Side-chain changes in a minibinder for a lipoyl-binding domain-containing protein

The target is a lipoyl-binding domain-containing protein from Lactococcus.

Target sequence: MLNEKNRFFIIENLLGDIKTTSNDNKISVLYKETRLVGCRIFLSKIVGFVHFKYKLSKGLTLSQGDYLLYIEELKILNDIFMEESGKVEAIYVEEGQFVMYGTPLVLIRVK

Starting binder sequence: DEKKTRIVRRLIRISERIEEQYSPKEAILAAIVFSPMFQEVLSSSDEEEAFKKFKKNAKENIRKMRELAAENQ

Predicted structure:
């Protein structure tokens, strides 16, 4: 559970120069640059519940196209894949957690 | 499950309004700030009372969110 200090830290690190990357064909998530140099963030575009097919933990290195997680929206399972090779830097959601447009999911270090 | 589906459909409409009305930065902030209220709505036995309470509280939370977003520009 995020307390108010953690919420401010996330906001200050994410809400700077957030930019949209190549995400037009994926209706389920946004993948954006962050204030943290070399880091990108997955944000939910849809309302639903997060589920992990494989264990995801900080430090895990994944390749472009690797499976990340899925979001269940009204019984539709929306798979999310890595946009580029990188390392999991932070995970903002837990199994079964409710998400909506803008909810932070996973922070990826690409550089 | 029919009750959960109905609640989720209402939350989808709220999320679509946020996407339409807010910048990406504000939407992220809204998602963080409103999360406890959405969880309360999802667990409520009285759907209409839960959404009434959400609407009442949302005005103040939107104001706070926009103040925080302006400070962090």

All structures and outcomes here are a model's predictions, plausible but never checked by experiment.

The first candidate carries the binder changes p.Arg9Glu, p.Ile28Leu and p.Asn72Glu. In the starting design, Arg9 rests on target Leu74, Ile28 sits against target Leu15, Leu43 and Gly102, and Asn72 grazes target Arg35. The candidate is predicted to bind far more weakly, so the starting design remains the parent, the best design so far and the basis for the next changes. Leu28 keeps target Gly102 but trades the two leucines for Ile11, Thr103 and Pro104. Its different branching may fit this patch poorly, though the other changes could share the blame.

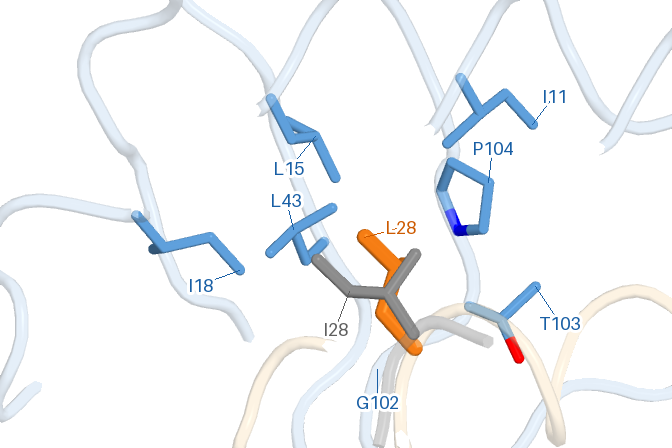
The p.Ile28Leu change, old side chain gray and new orange, with target residues including Ile11, Leu15, Leu43 and Pro104 in blue. In every panel, a dashed line is a polar contact in that particular model; only those that persist from model to model count as bonds in the text.

The second candidate combines p.Glu19Asp and p.Ile32Leu. Binder Glu19 lies against target Tyr101, and binder Ile32 against target Arg7, Ile11 and Pro104. It underperforms badly in silico. The model cannot place it reliably on the target, leaving no new contacts to read. Both changes preserve chemical character, which suggests that length or shape matters at one site or both.

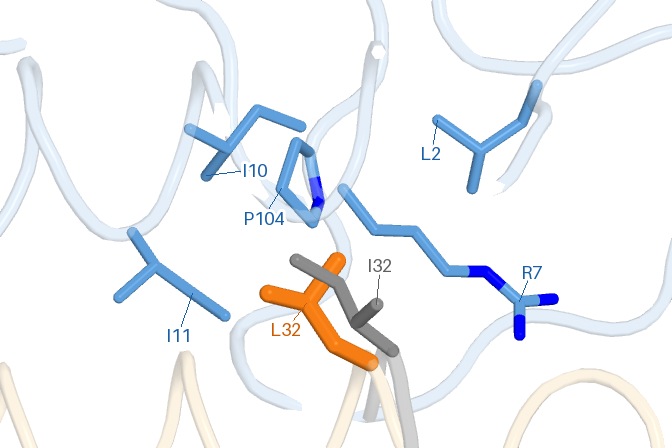
The p.Ile32Leu change beside target Arg7, Ile10, Ile11 and Pro104.

Next come p.Ala31His and p.Asn72Leu. Ala31, on the binder's second helix, meets target Gly102 and Thr103, while Asn72 only brushes target Arg35. The pair is predicted to impair binding severely, and no dependable complex emerges. An imidazole ring probably needs more room than the target leaves for alanine's methyl group, although that change is not tested alone.

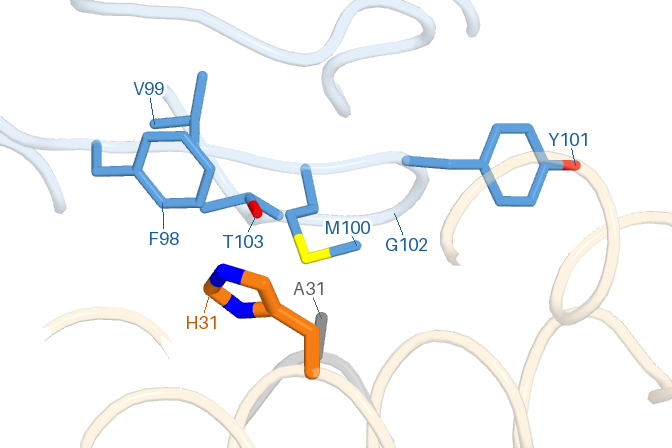
The p.Ala31His change with the target stretch from Phe98 to Thr103.

The fourth candidate introduces p.Ile12Glu and p.Phe38Leu. Binder Ile12 touches target Val47 and Leu74, and binder Phe38 touches target Phe98 and Met100. Predicted binding is much weaker than the parent's, with no convincing placement. A carboxylate is costly to bury among nonpolar side chains, and leucine offers less surface than phenylalanine, so either change could contribute.

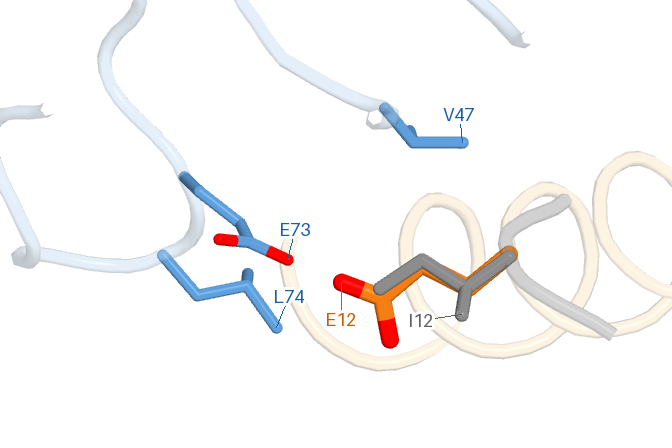
The p.Ile12Glu change near target Val47, Glu73 and Leu74.

In the fifth candidate, p.Ser15Gly accompanies p.Ile28Lys. Binder Ser15 contacts target Met100 and hydrogen-bonds to the backbone of target Tyr101, while Ile28 occupies the patch around target Leu15 and Leu43. This design underperforms by a wide margin in silico, and its position on the target is uncertain. Glycine lacks the hydroxyl and tends to loosen helices, and lysine brings charge to a greasy site; both are plausible causes.

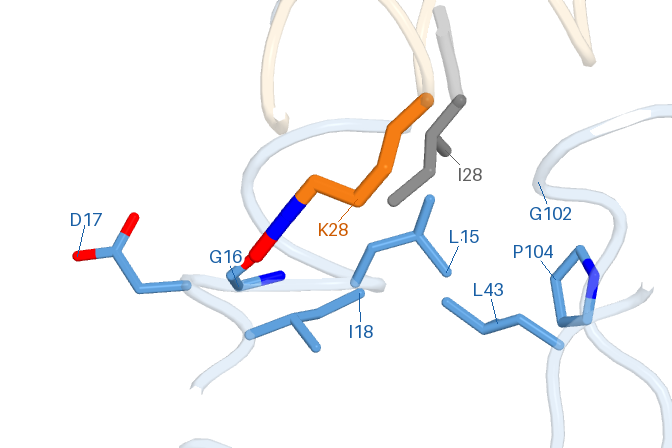
The p.Ile28Lys change among target Leu15, Ile18, Leu43 and Gly102.

The sixth candidate makes p.Lys25Trp, p.Ile28Phe and p.Ala31Val. Binder Lys25 skims target Leu15, while binder Ile28 and Ala31 both reach target Gly102. Together the changes are predicted to impair binding greatly. No trustworthy arrangement is found, perhaps because enlarging residues on successive turns holds the second helix away from the target.

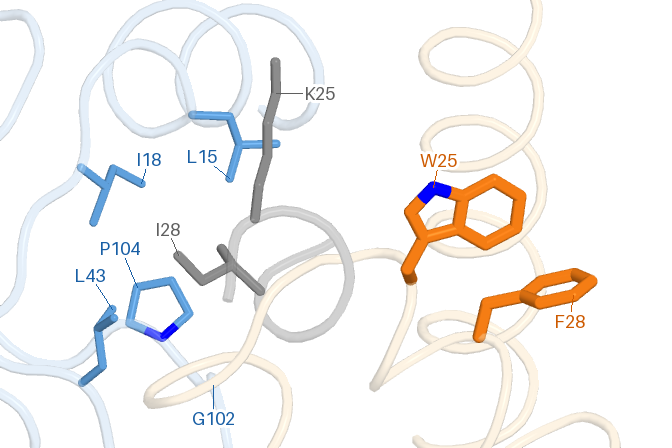
The p.Ile28Phe and p.Lys25Trp changes, overlaid on the parent's pose, with target Leu15, Ile18, Leu43, Gly102 and Pro104.

The seventh candidate pairs p.Leu29Tyr with p.Leu68Glu. Binder Leu29 has no consistent partner, and Leu68, on the binder's third helix, touches target Phe8. Predicted binding is essentially unchanged, and the parent is kept. Tyr29 now reaches target Ile11 and Leu15, while Glu68 lets go of the target, as does binder Leu42. Gains and losses may cancel, or these contacts may simply matter little.

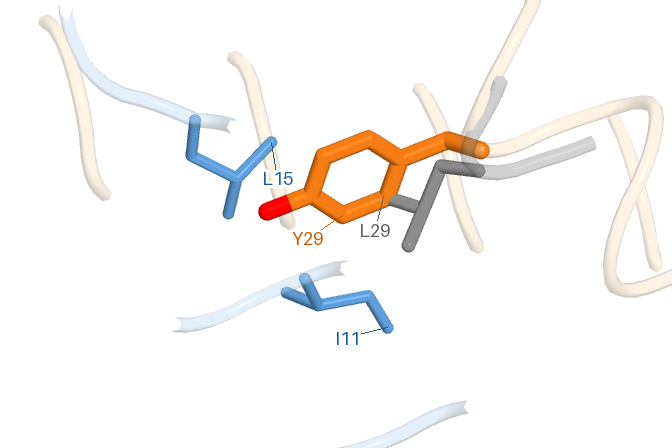
The p.Leu29Tyr change next to target Ile11 and Leu15.

The eighth candidate has p.Leu11Pro and p.Glu19Lys, both in the binder's first helix, where Leu11 meets target Phe98 and Glu19 meets target Tyr101. It is predicted to bind much more weakly, and the model settles on no clear complex. Proline lacks the backbone hydrogen that a helix needs and is the likelier culprit, so little can be concluded about the lysine.

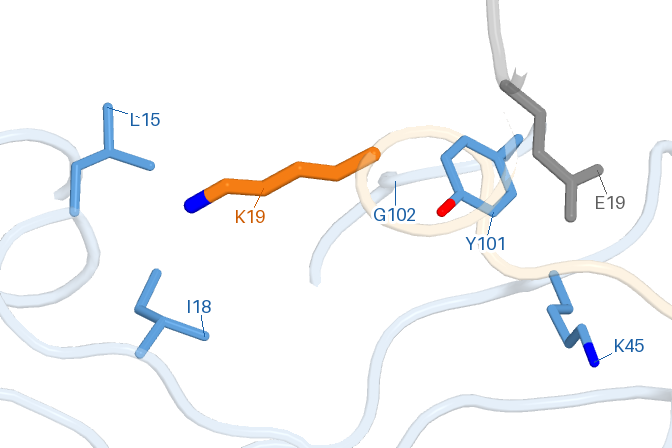
The p.Glu19Lys change, overlaid on the parent's pose, with target Lys45, Tyr101 and Gly102.

The ninth candidate brings together p.Ser15Asp, p.Pro24Leu and p.Phe38Leu. Binder Ser15 bonds to the backbone of target Tyr101, binder Pro24 makes no lasting contact, and binder Phe38 lies on target Phe98 and Met100. The candidate underperforms in silico. Asp15 keeps the hydrogen bond, and Leu24 finds target Leu30, Lys32, Leu43 and Tyr101, but Leu38 retains only target Phe98. The smaller residue at 38, or partial burial of the aspartate, may outweigh the added packing.

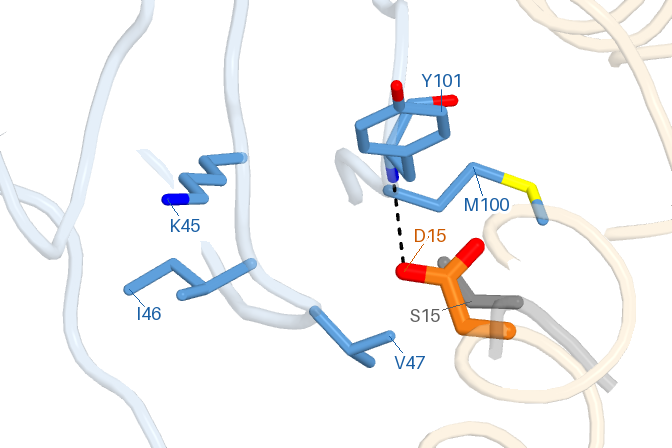
The p.Ser15Asp change facing target Lys45, Val47, Met100 and Tyr101.

The tenth candidate contains p.Ile18Pro and p.Leu42Glu. Binder Ile18 is in marginal contact with target Met100 and Tyr101, and binder Leu42 leans on target Phe49 and Phe98. A large loss of binding is predicted, without a reliable bound structure. Proline probably disrupts the first helix, and glutamate is a poor match for a nonpolar, aromatic surface.

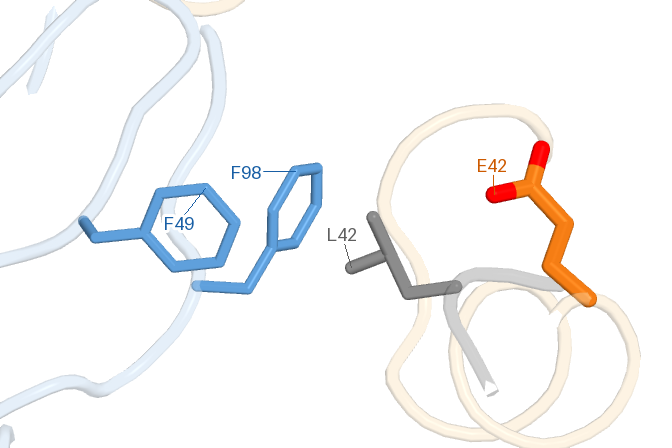
The p.Leu42Glu change, overlaid on the parent's pose, with target Phe49 and Phe98.

The eleventh candidate makes p.Ser15Leu, p.Glu19Phe and p.Ile28Asn. Binder Ser15 and Glu19 both engage target Tyr101, and Ile28 sits against neighboring target Gly102 as well as Leu15 and Leu43. In silico it underperforms heavily and cannot be positioned with confidence. Leucine cannot make serine's side-chain hydrogen bond, and asparagine is polar where the target is mostly not, but these possible causes cannot be separated.

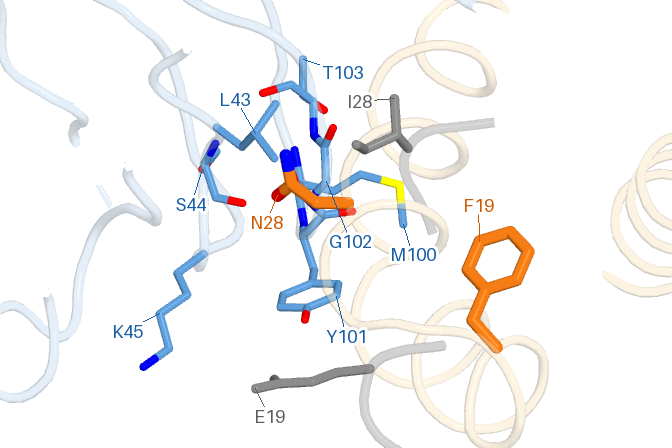
The p.Ile28Asn and p.Glu19Phe changes, overlaid on the parent's pose, with target Leu43, Lys45, Tyr101 and Gly102.

The twelfth candidate carries p.Glu16Arg, p.Glu19His and p.Pro36Asn. Of the old binder residues, only Glu19 has a regular partner, target Tyr101. This candidate is predicted to bind more tightly and becomes the parent, with all three changes carried forward. The binder shifts on the target: His19 both packs against target Tyr101 and hydrogen-bonds to its backbone, while binder Ser15 loses its own bond there. Asn36 bonds to the backbone of target Leu2, and Arg16 remains unengaged. The new hydrogen bonds may explain the gain, though no single change can be credited.

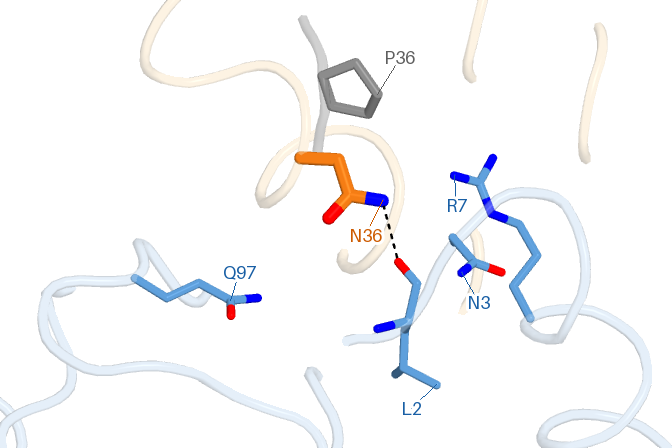
The p.Pro36Asn change near target Leu2, Asn3, Arg7 and Gln97.

The thirteenth candidate adds p.Val8Ile and p.Leu29Glu. In the new parent, Val8 touches target Phe49 and Leu74, and Leu29 now lies against target Arg7 and Phe8. The changes are predicted to impair binding sharply. Ile8 keeps the same partners, but Glu29 merely grazes target Ile11, and binder Asn61, Lys64 and Met65 lose their hold around target Arg7 and Phe8. In this pose, a hydrophobic residue at 29 may support that whole side of the interface.

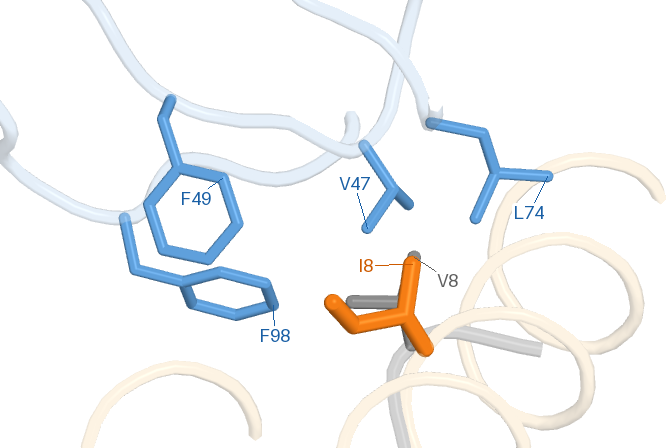
The p.Val8Ile change among target Val47, Phe49, Leu74 and Phe98.

The fourteenth candidate combines p.Lys25Glu, p.Val33Ile and p.Ala58Leu. Binder Lys25 contacts target Ile11 and Gly16 and forms a salt bridge with target Glu12. Binder Val33 just reaches target Arg7, and binder Ala58 has no stable partner. The design underperforms its parent greatly in silico. Glu25 touches only target Leu15, while the other two sites gain nothing. Charge reversal is the likeliest reason, since it replaces attraction to target Glu12 with possible repulsion.

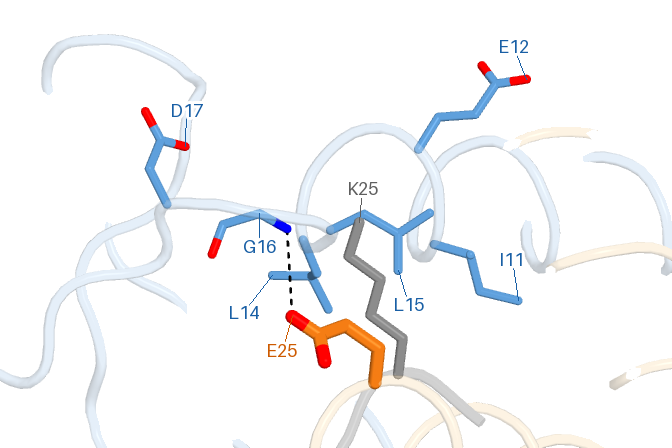
The p.Lys25Glu change beside target Ile11, Glu12, Leu15 and Gly16.

In the fifteenth candidate, p.Lys4Leu comes with p.His19Phe. Binder Lys4 rests on target Phe49, and His19 packs against and hydrogen-bonds to target Tyr101. It is predicted to bind more weakly. Both new residues keep those partners, but the hydrogen bond is gone. A wholly nonpolar side chain may suit position 19 less well, although the change at position 4 could also be responsible.

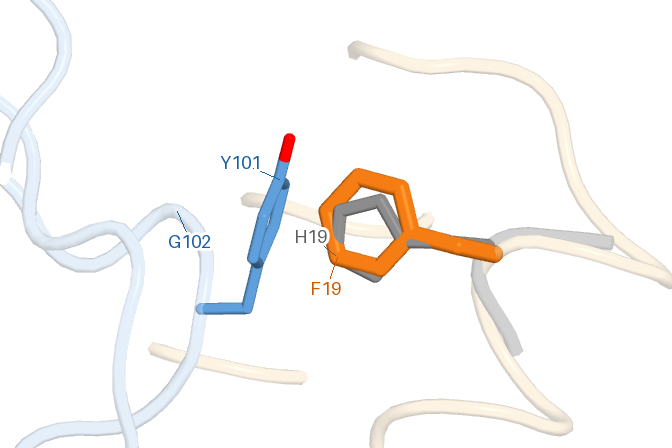
The p.His19Phe change next to target Tyr101 and Gly102.

The sixteenth candidate makes p.His19Arg and p.Met37Leu. Binder His19 again starts against target Tyr101, while binder Met37 has no persistent contact with the target. The candidate outperforms the parent in silico, and both changes are kept. Arg19 lies against target Tyr101 without the backbone bond, which binder Ser15 recovers along with its contact to target Met100. Binder Ala27 also returns to that tyrosine, while binder Ser35 loses hydrogen bonds to target Phe98 and Thr103. Arginine often pairs well with aromatic rings, which may help here, but an indirect effect of Leu37 cannot be excluded.

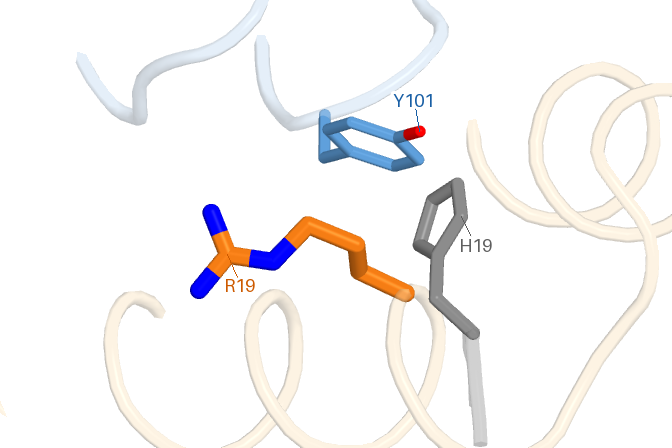
The p.His19Arg change with target Tyr101.

This candidate is the best overall and is predicted to bind more tightly than the starting design, with a confidently modelled interface. It differs from the start by p.Glu16Arg, p.Glu19Arg, p.Pro36Asn and p.Met37Leu.

Final binder sequence: DEKKTRIVRRLIRISRRIREQYSPKEAILAAIVFSNLFQEVLSSSDEEEAFKKFKKNAKENIRKMRELAAENQ

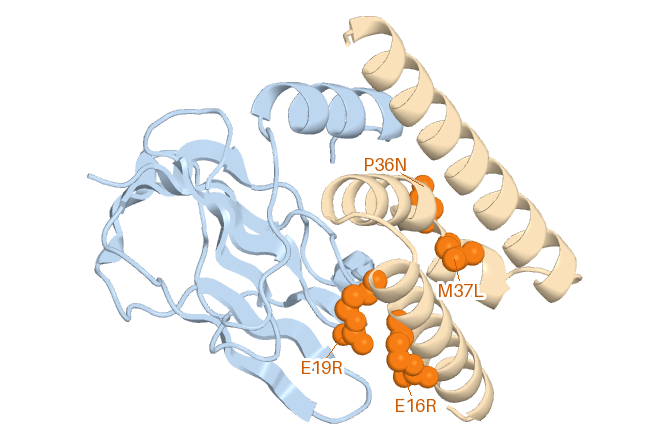
The whole final complex, target pale blue and binder pale orange, with side chains that differ from the start as orange spheres.

The predictions favor a binder whose first two helices present a closely fitted, largely hydrophobic face. Binder Val8, Leu11, Ile12 and Phe38 cover target Val47, Phe49, Leu74 and Phe98. Binder Ile28, Ala31 and Ile32 fit against target Gly102 to Pro104 and nearby residues. Every candidate that alters this trio underperforms greatly in silico, always alongside other changes, so isoleucine at 28 and 32 and a small residue at 31 are the safest choices.

Around target Tyr101, the predictions favor a hydrogen bond to the backbone, from binder Ser15 in the final design, and arginine or histidine at binder position 19. Arg16, Asn36 and Leu37 accompany the predicted gains, but their separate value is unknown. The modelled outcomes argue against proline within the binder's first helix, extra bulk at 28 and 31, charged residues on its central hydrophobic face, and glutamate at 25 or 29, near the target helix that carries Glu12.